# Interface edits in a minibinder against a nucleotidyl transferase

The target is a nucleotidyl transferase from Hyphomicrobiales.

Target sequence: MAPAFDRTRLLQALERLGADLSARGLFVEMAIYGGGALMLHFAWRRGTDDVDAVVREGFDEAALAPSVGRVAAELGLPPDWLNNAVGMFTPLDEDEGWFTAAGLYPSEGAPGLRTFLATPRYLLAMKLHALKSFDRGERDLRDARQLAAHLGIRDAAALHDLYVSVYDEAPSEEAGLRFRSVLQDAPR

Starting binder sequence: MKKFTKKELKKFEDDLLFGNAEEYFEENGGDVIEVDGEKFKFSDLENKESVFKQVMKLRAILKKYKDD

Computed backbone of the complex, before any changes:
């Protein structure tokens, strides 16, 4: 079953969203998380089903919905292809240092959208948070393993320190045991 | 009528996010939990959209505790 986005289609959707917002005389900044952010950071993440994004403070989130809908209709995407469900899983307060500037859309003409990406370090912390749910899928664990390797994190203490640095709380004993699976080699 | 500590509310949030909310409701009010005048309903655990709304409502309350 093919995912809704590869990198090319993701960039096309962002281009059209920025163009639609610009045509409306609007400008929005948003932070991208999850599989979309991973695809924009890394070639090893090849697909995702939606774009996890939160409109940044100072910008009008309600204004975004009509443009998201028009892009969905134009490109044949699900109506909620860009959504803010990820907001349930962030810490209550985020640090500006946990994001990096990414794109300005449309690529030509007056911009309507600026994007930021959660950094690999922050994305790993969010994957650790998601692993607190026992029924998380193999994709989340694979992503976490790739991120840990990228960051050079090789022991459980470093994963615990990372989690605490983002969520400002210690993981439970059970969650800590699940974090160890991030460091395990692939099964034989 | 019950006043919740910040710790109890953070546990509520975790339980909503990670599938343990049934037990939390049983221990704290049954079908409805009220926090700072906001109602959280056991029946809302049945679908993803209503869980999202409950979590975001609870996170808004938790932010008020951080401003202390």
């Amino acid at each position: 079953m093919a995912p809704a986005f590869d990198r090319t289609r993701l960039l096309q959707a962002l281009e059209r969203l920025g163009a639609d917002l610009s045509a409306r005389g609007l400008f929005v900044e948003m932070a991208i998380y999850g599989g979309g952010a991973l695809m924009l950071h890394f070639a090893w993440r090849r697909g995702t089903d939606d774009v996890d994004a939160v409109v940044r403070e100072g910008f009008d989130e309600a204004a975004l919905a009509p443009s998201v809908g028009r892009v969905a209709a134009e490109l044949g995407l699900p109506p909620d292809w860009l959504n803010n469900a990820v907001g349930m899983f962030t810490p209550l307060d985020e640090d500006e240092g946990w994001f990096t500037a990414a794109g300005l859309y449309p690529s030509e003409g007056a911009p309507g959208l600026r994007t930021f990406l959660a950094t690999p370090r922050y994305l790993l912390a969010m994957k650790l948070h998601a692993l607190k749910s026992f029924d998380r899928g193999e994709r989340d664990l694979r992503d976490a393993r790739q991120l840990a390797a990228h960051l050079g994190i090789r022991d459980a203490a470093a994963l615990h320190d990372l989690y605490v640095s983002v969520y400002d709380e210690a993981p439970s004993e059970e969650a800590g045991l699940r974090f160890r699976s991030v460091l395990q080699d692939a099964p034989r | 009528m019950k006043k919740f500590t910040k710790k109890e509310l953070k546990k509520f949030e975790d339980d909503l996010l990670f599938g343990n909310a049934e037990e939390y409701f049983e221990e704290n009010g049954g079908d409805v939990i009220e926090v700072d005048g906001e109602k959280f309903k056991f029946s809302d655990l049945e679908n993803k959209e209503s869980v999202f709304k409950q979590v975001m409502k609870l996170r808004a309350i938790l932010k008020k505790y951080k401003d202390d």

All structures and binding outcomes described here are computed predictions, and none comes from an experiment.

## 1. Mutant L62K+K63I

Binder L62 and K63, on helix 4, both rest against L92 in a target loop. L62K+K63I is predicted to bind much more weakly than the starting design, which is retained. The mutant cannot be placed reliably on the target. A charge at position 62 may spoil a hydrophobic contact, but the effects of the two edits cannot be separated.

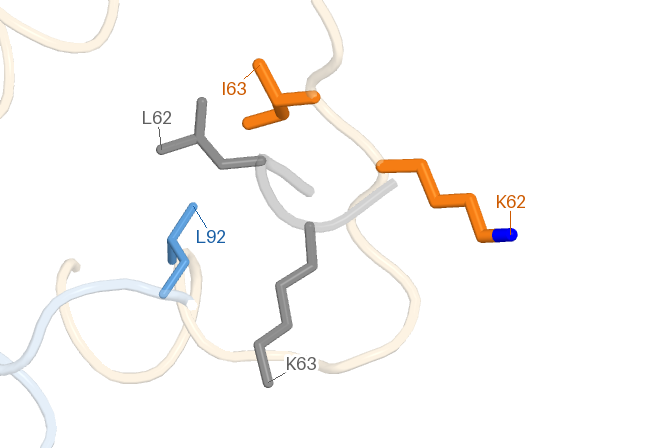
L62K+K63I overlaid on the earlier pose beside target L92, with old side chains gray, new ones orange and target residues blue. Dashes in these pictures mark polar contacts in a single prediction; the text goes by what most predictions agree on, which may be fewer bonds.

## 2. Mutant D36E+R59K

Binder D36 lies in a loop without lasting target contact. R59, on helix 4, hydrogen-bonds to the target backbone at G87, M88, T90 and P91, bonds further to T90, and lies against M88 and L92. D36E+R59K is predicted to strengthen binding and becomes the best design so far.

E36 likewise makes no lasting contact. K59 keeps the packing and the bonds to G87 and T90, while binder K66 loses its salt bridge to target D93. Lysine can still donate hydrogen bonds to backbone carbonyls, but the contacts do not explain the gain.

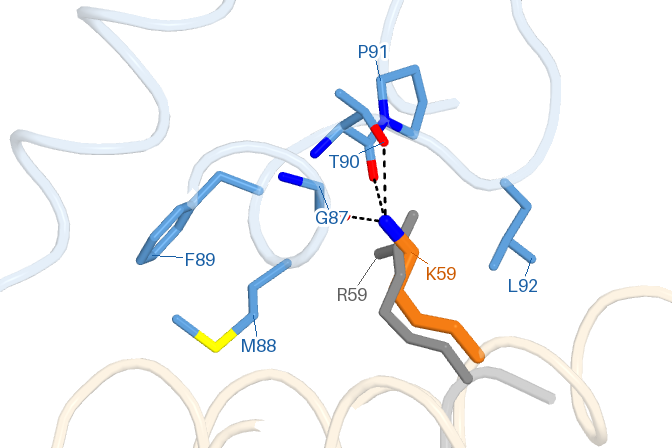
R59K with target G87, M88, F89, T90, P91 and L92.

## 3. Mutant D14K

On helix 1, binder D14 forms a salt bridge with target K132 and sits near the like charge of E169. D14K is predicted to weaken binding greatly relative to the best design so far. No dependable pose emerges. Pairing with K132 probably matters more than relieving repulsion from E169, and a lysine would repel that former partner.

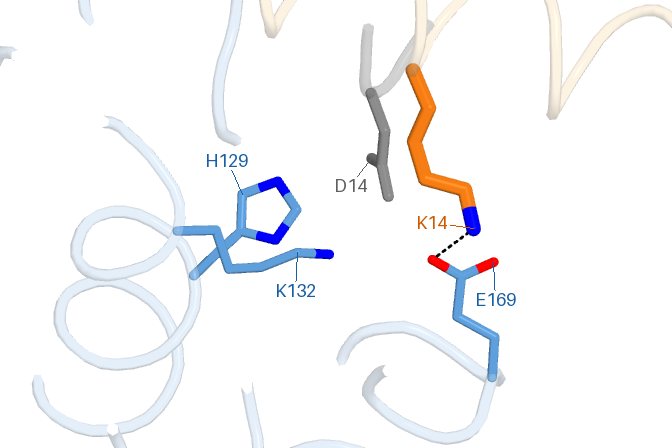
D14K with target H129, K132 and E169.

## 4. Mutant K59F

Binder K59 hydrogen-bonds to target G87 and T90 while lying along M88 and L92. With K59F, the design is predicted to bind far more weakly, and its placement is uncertain. A phenyl ring cannot donate hydrogen bonds, so it likely leaves the target's backbone carbonyls without a partner.

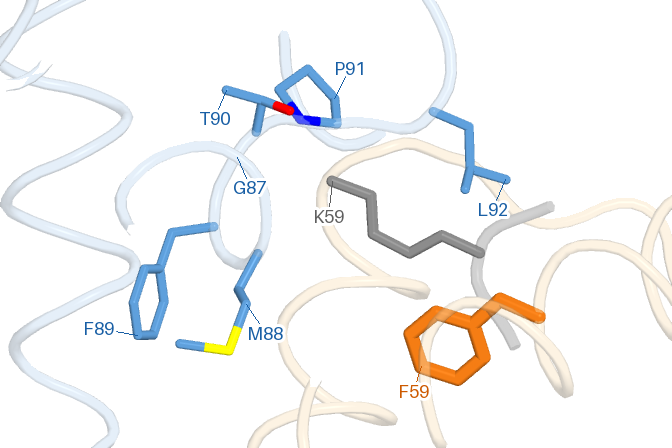
K59F overlaid on the earlier pose, with target G87, M88, F89, T90, P91 and L92.

## 5. Mutant L16I

Binder L16, on helix 1, has no persistent contact with the target. The L16I mutant is predicted to bind more tightly, and the edit is carried forward. I16 also stays out of the interface, although binder K59 gains a backbone bond to target M88 and loses its bond to G87 and part of its bonding to T90. The benefit may be indirect, perhaps arising from packing within the binder.

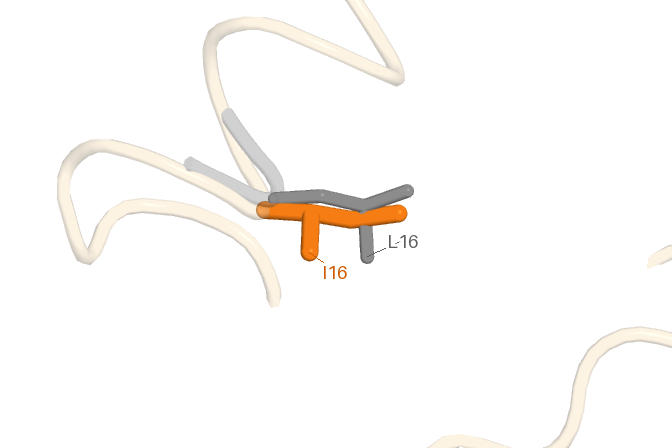
L16I, with no target residue near enough to be shown.

## 6. Mutant E13S+F52Y

Binder E13, on helix 1, only grazes target M88, whereas F52, on helix 4, covers N84, A85 and M88. E13S+F52Y is predicted to weaken binding and is not kept. Y52 preserves the packing and adds a hydrogen bond to N84, while S13 has no stable contact. Binder K59 shifts its bonding toward G87 and T90 and loses touch with M88, which may contribute to the decline.

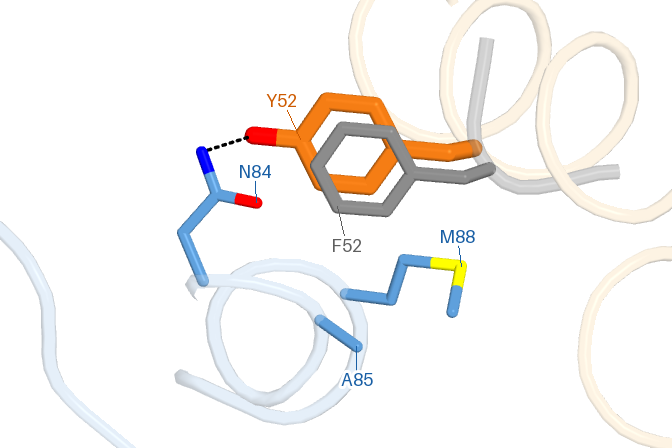
F52Y with target N84, A85 and M88.

## 7. Mutant F52Y+K59M

Binder F52 sits on target N84, A85 and M88, and K59 bonds to the backbone of M88 and T90 while touching M88 and L92. F52Y+K59M is predicted to bind much more weakly, with no trustworthy pose. Methionine has roughly the reach of lysine but lacks its charged amino group, so lost hydrogen bonding is a plausible cause, as with K59F.

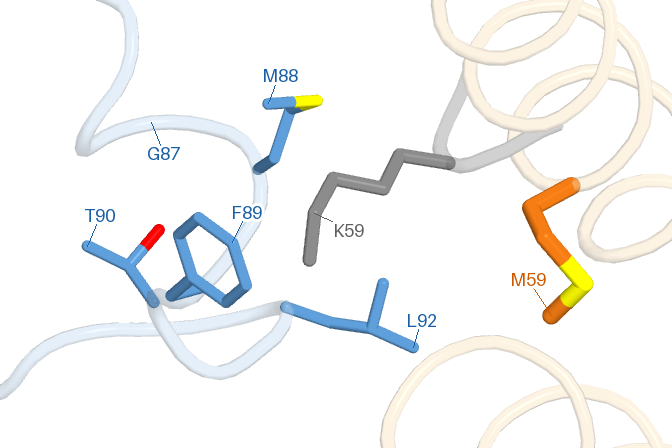
K59M overlaid on the earlier pose, with target G87, M88, F89, T90 and L92.

## 8. Mutant L17M+F18E

On helix 1, binder L17 meets target M88 and F89, and F18 meets H129, K132 and S133. L17M+F18E is predicted to weaken binding sharply. The complex is too uncertain for contacts to be assigned. Placing a carboxylate where an aromatic ring packs is probably costly, although L17M may also contribute.

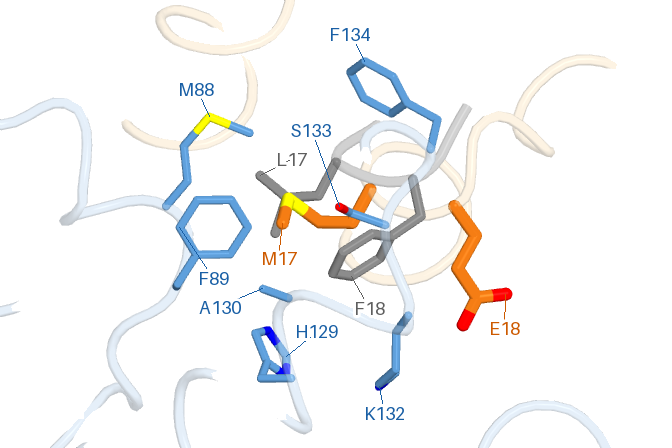
L17M+F18E with target M88, F89, H129, A130, K132, S133 and F134.

## 9. Mutant F52Y

Here F52Y alone alters the binder ring that covers target N84, A85 and M88. Predicted binding is essentially unchanged, and F52 stays. Tyrosine retains these contacts and hydrogen-bonds to N84, a bond that may merely replace one with water. By comparison, the losses in mutants 6 and 7 appear to stem from E13S and K59M.

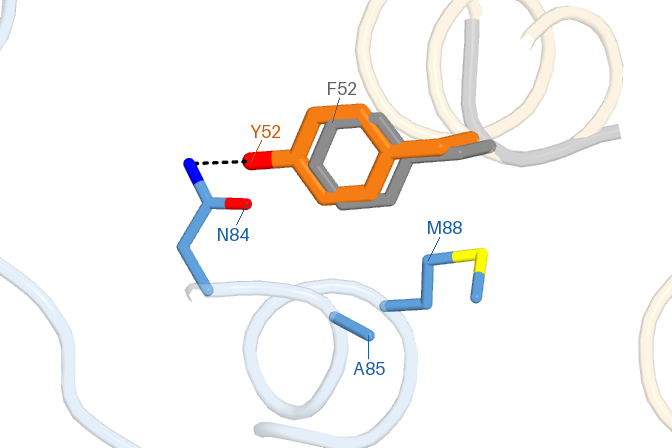
F52Y beside target N84, A85 and M88.

## 10. Mutant E13Y+K63E

Binder E13 brushes target M88, and K63 makes light contact with L92 and D93. The E13Y+K63E mutant is predicted to bind far more weakly. Y13 bonds to the M88 backbone and E63 skims L92. Binder K59 leaves M88, shifting its bonding toward G87 and T90, and binder D14 loses its salt bridge to target K132. Tyrosine may displace K59, and glutamate may be unwelcome near the acidic D93, but neither effect is isolated.

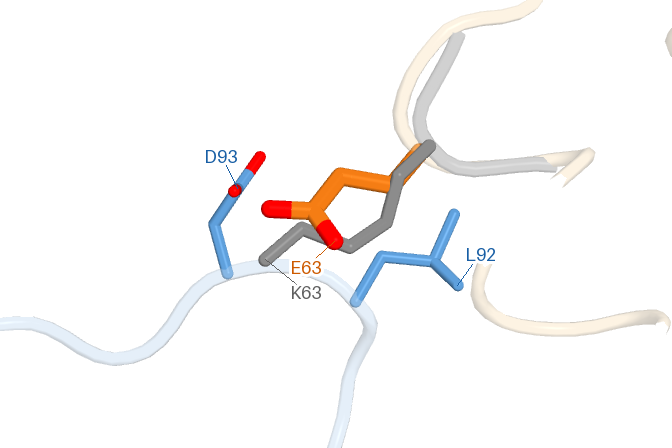
K63E with target L92 and D93.

## 11. Mutant L17Q+F18W

Binder L17 lies against target M88 and F89, next to where F18 contacts H129, K132 and S133. L17Q+F18W is predicted to weaken binding severely. Q17 still touches F89 and hydrogen-bonds to H129 and the M88 backbone, while W18 contacts F89, A130, S133 and R136. Binder positions 17 and 56 both stop packing against M88, suggesting that the new polar bonds do not repay the lost hydrophobic cover.

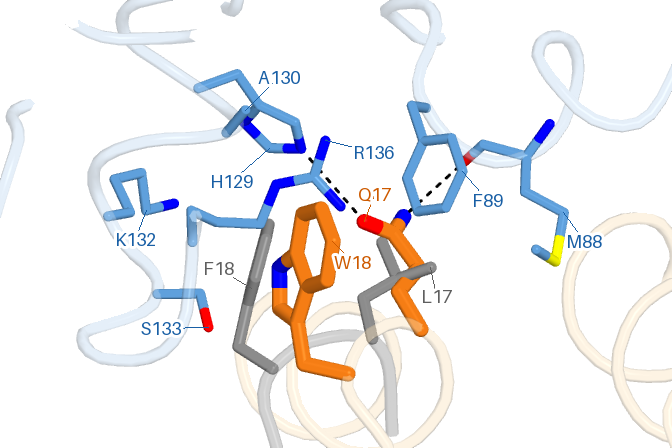
L17Q+F18W with target M88, F89, H129, A130, K132, S133 and R136.

## 12. Mutant F52N+K63R

Binder F52 spans target N84, A85 and M88, while K63 just reaches L92 and D93. With F52N+K63R, the design is predicted to bind much more weakly. R63 leans on L92 and bonds to its backbone, but N52 retains only M88, and binder M56 loses its own M88 contact. The short asparagine probably underfills the site, though R63 cannot be ruled out as a cause.

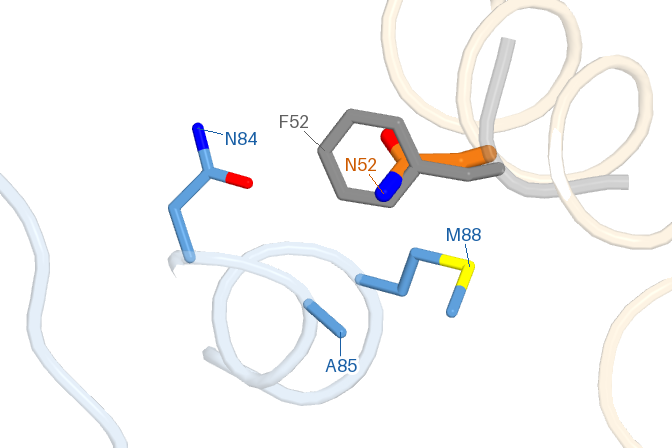
F52N with target N84, A85 and M88.

## 13. Mutant F52Q

F52Q replaces the binder ring over target N84, A85 and M88 with an amide. The mutant is predicted to bind about as tightly as the best design so far and is not adopted. Q52 lies against A85 and M88 and hydrogen-bonds to N84, including its backbone. An aromatic ring thus seems dispensable if the side chain can still span this patch.

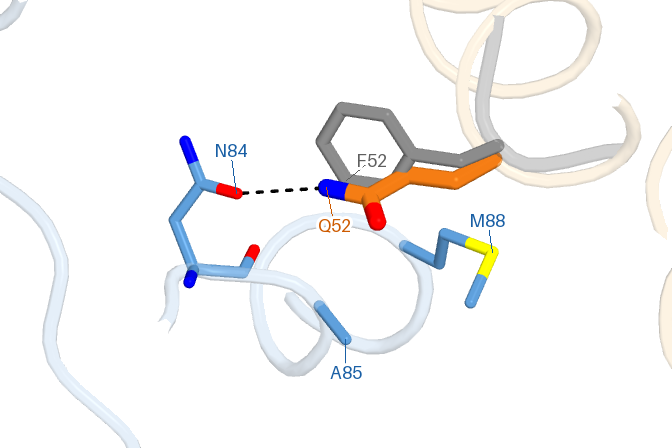
F52Q with target N84, A85 and M88.

## 14. Mutant K6M+V51K

Binder K6, on helix 1, has only marginal contact with target L92, as does V51, on helix 4, with M88. K6M+V51K is predicted to strengthen binding, and both edits join the best design so far. The new side chains remain equally peripheral. Binder F18 now also reaches target F89, and K59 trades its M88 backbone bond for renewed bonding to G87 and T90. A subtle reseating of the binder may be responsible, but neither edit can be credited alone.

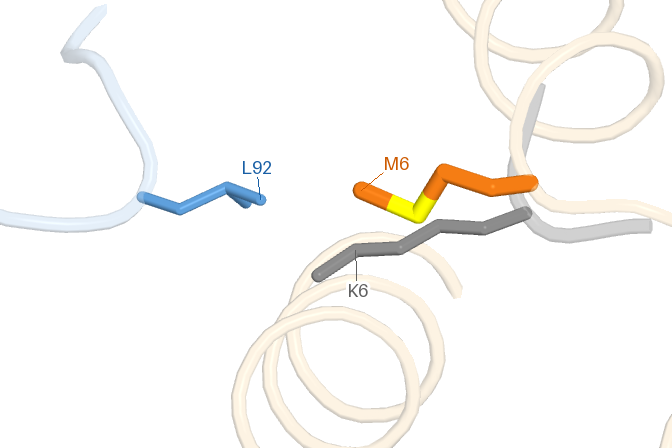
K6M with target L92.

## 15. Mutant K10E+L17F

On helix 1, binder K10 hydrogen-bonds to the backbone of target D168, and L17 nestles against M88 and F89. K10E+L17F is predicted to bind far more weakly and yields no reliable pose. Glutamate would remove a donor and bring negative charge toward D168 and E169, while phenylalanine may crowd the leucine's site. Either could account for the loss.

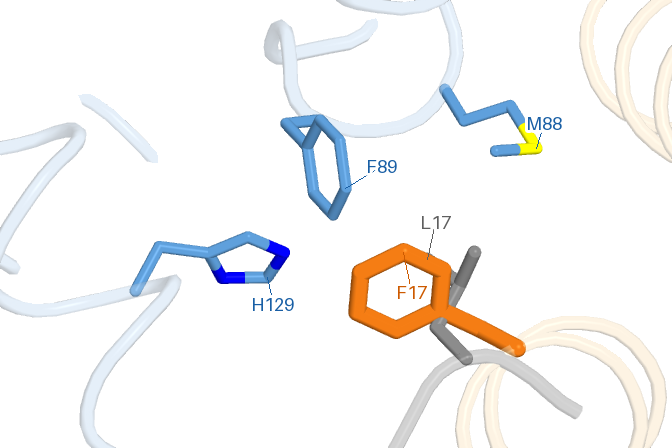
L17F with target M88, F89 and H129.

## 16. Mutant E13Q+L62F

Binder E13 lightly touches target M88, and L62 rests on L92. E13Q+L62F is predicted to weaken binding greatly. Q13 has no lasting contact, and F62 still meets L92. Binder F18 loses target F89, and binder D67 moves away from the like charge of target D93. The bulkier ring may shift the binder, but these contacts explain so large a loss poorly.

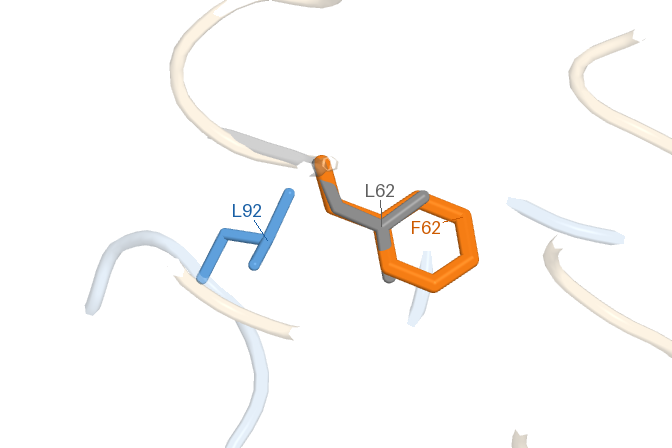
L62F with target L92.

## 17. Mutant F52A

F52A removes the binder ring that lies across target N84, A85 and M88. This mutant is predicted to bind much more weakly. A52 touches A85 and M88 but no longer N84, and binder M56 again loses M88. Together with the tyrosine, glutamine and asparagine mutants, this suggests that position 52 chiefly needs sufficient reach.

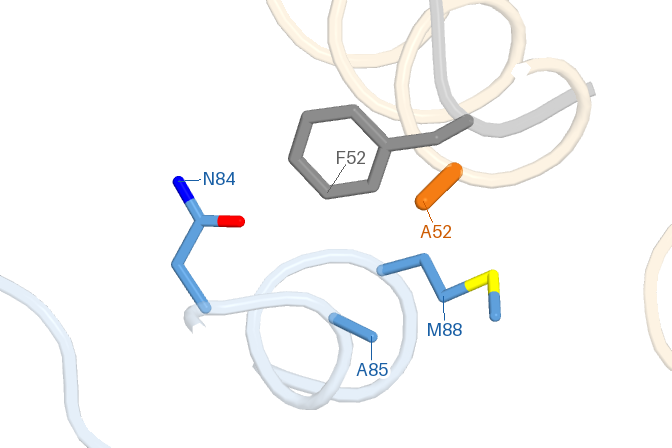
F52A with target N84, A85 and M88.

## 18. Mutant L17V+F18W

Binder L17 contacts target M88 and F89, and F18 contacts F89, H129, K132 and S133. L17V+F18W is predicted to weaken binding by a wide margin. W18 adds A130 and R136, but V17 loses M88, and binder K59 loses its bond to G87 and part of its bonding to T90. Valine may be too short or tryptophan too bulky, since neither is tested alone.

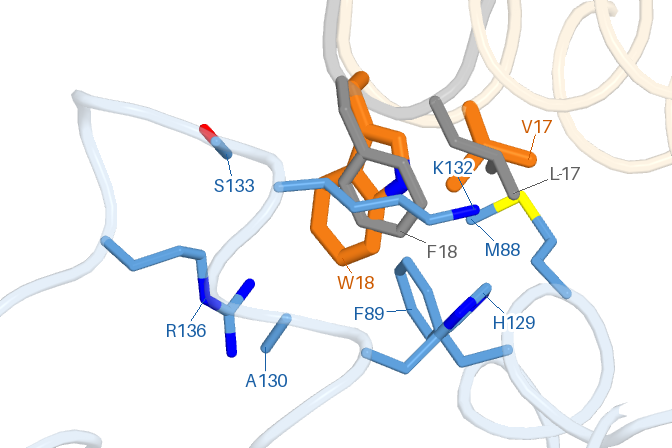
L17V+F18W with target M88, F89, H129, A130, K132, S133 and R136.

## Final design and target preferences

The overall best is mutant 14, which carries K6M+L16I+D36E+V51K+R59K. It has a confidently modelled interface and is predicted to bind much more tightly than the starting design.

Final binder sequence: MKKFTMKELKKFEDDILFGNAEEYFEENGGDVIEVEGEKFKFSDLENKESKFKQVMKLKAILKKYKDD

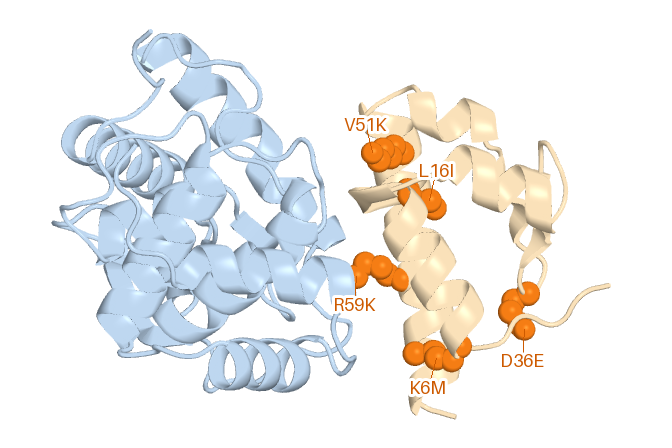
The whole final complex, with the target pale blue, the binder pale orange and side chains that differ from the start as orange spheres.

The predictions favor hydrophobic cover of target M88, F89 and L92, supplied by binder L17 and F18 on helix 1 and by F52, V55, M56 and L62 on helix 4. Position 52 accepts phenylalanine, tyrosine or glutamine, while shorter side chains appear unsuitable. Leucine at 17 and 62 and phenylalanine at 18 are the safest choices, although the evidence comes only from paired edits.

Among polar contacts, the predictions favor a flexible, positively charged donor such as lysine at binder position 59, facing the target backbone from G87 to T90, and an acid at position 14 opposite target K132. In the final model, binder K10 bonds to the target D168 backbone, K63 pairs with D93, and K66 pairs with both acids. Nonpolar residues at 59 and a positive charge at 14 are best avoided, as, less certainly, are acids at 10 or 63 and replacements of binder E13. Added hydrogen bonds do not by themselves ensure tighter predicted binding, and the gains here come from conservative or peripheral edits that leave the central packing intact.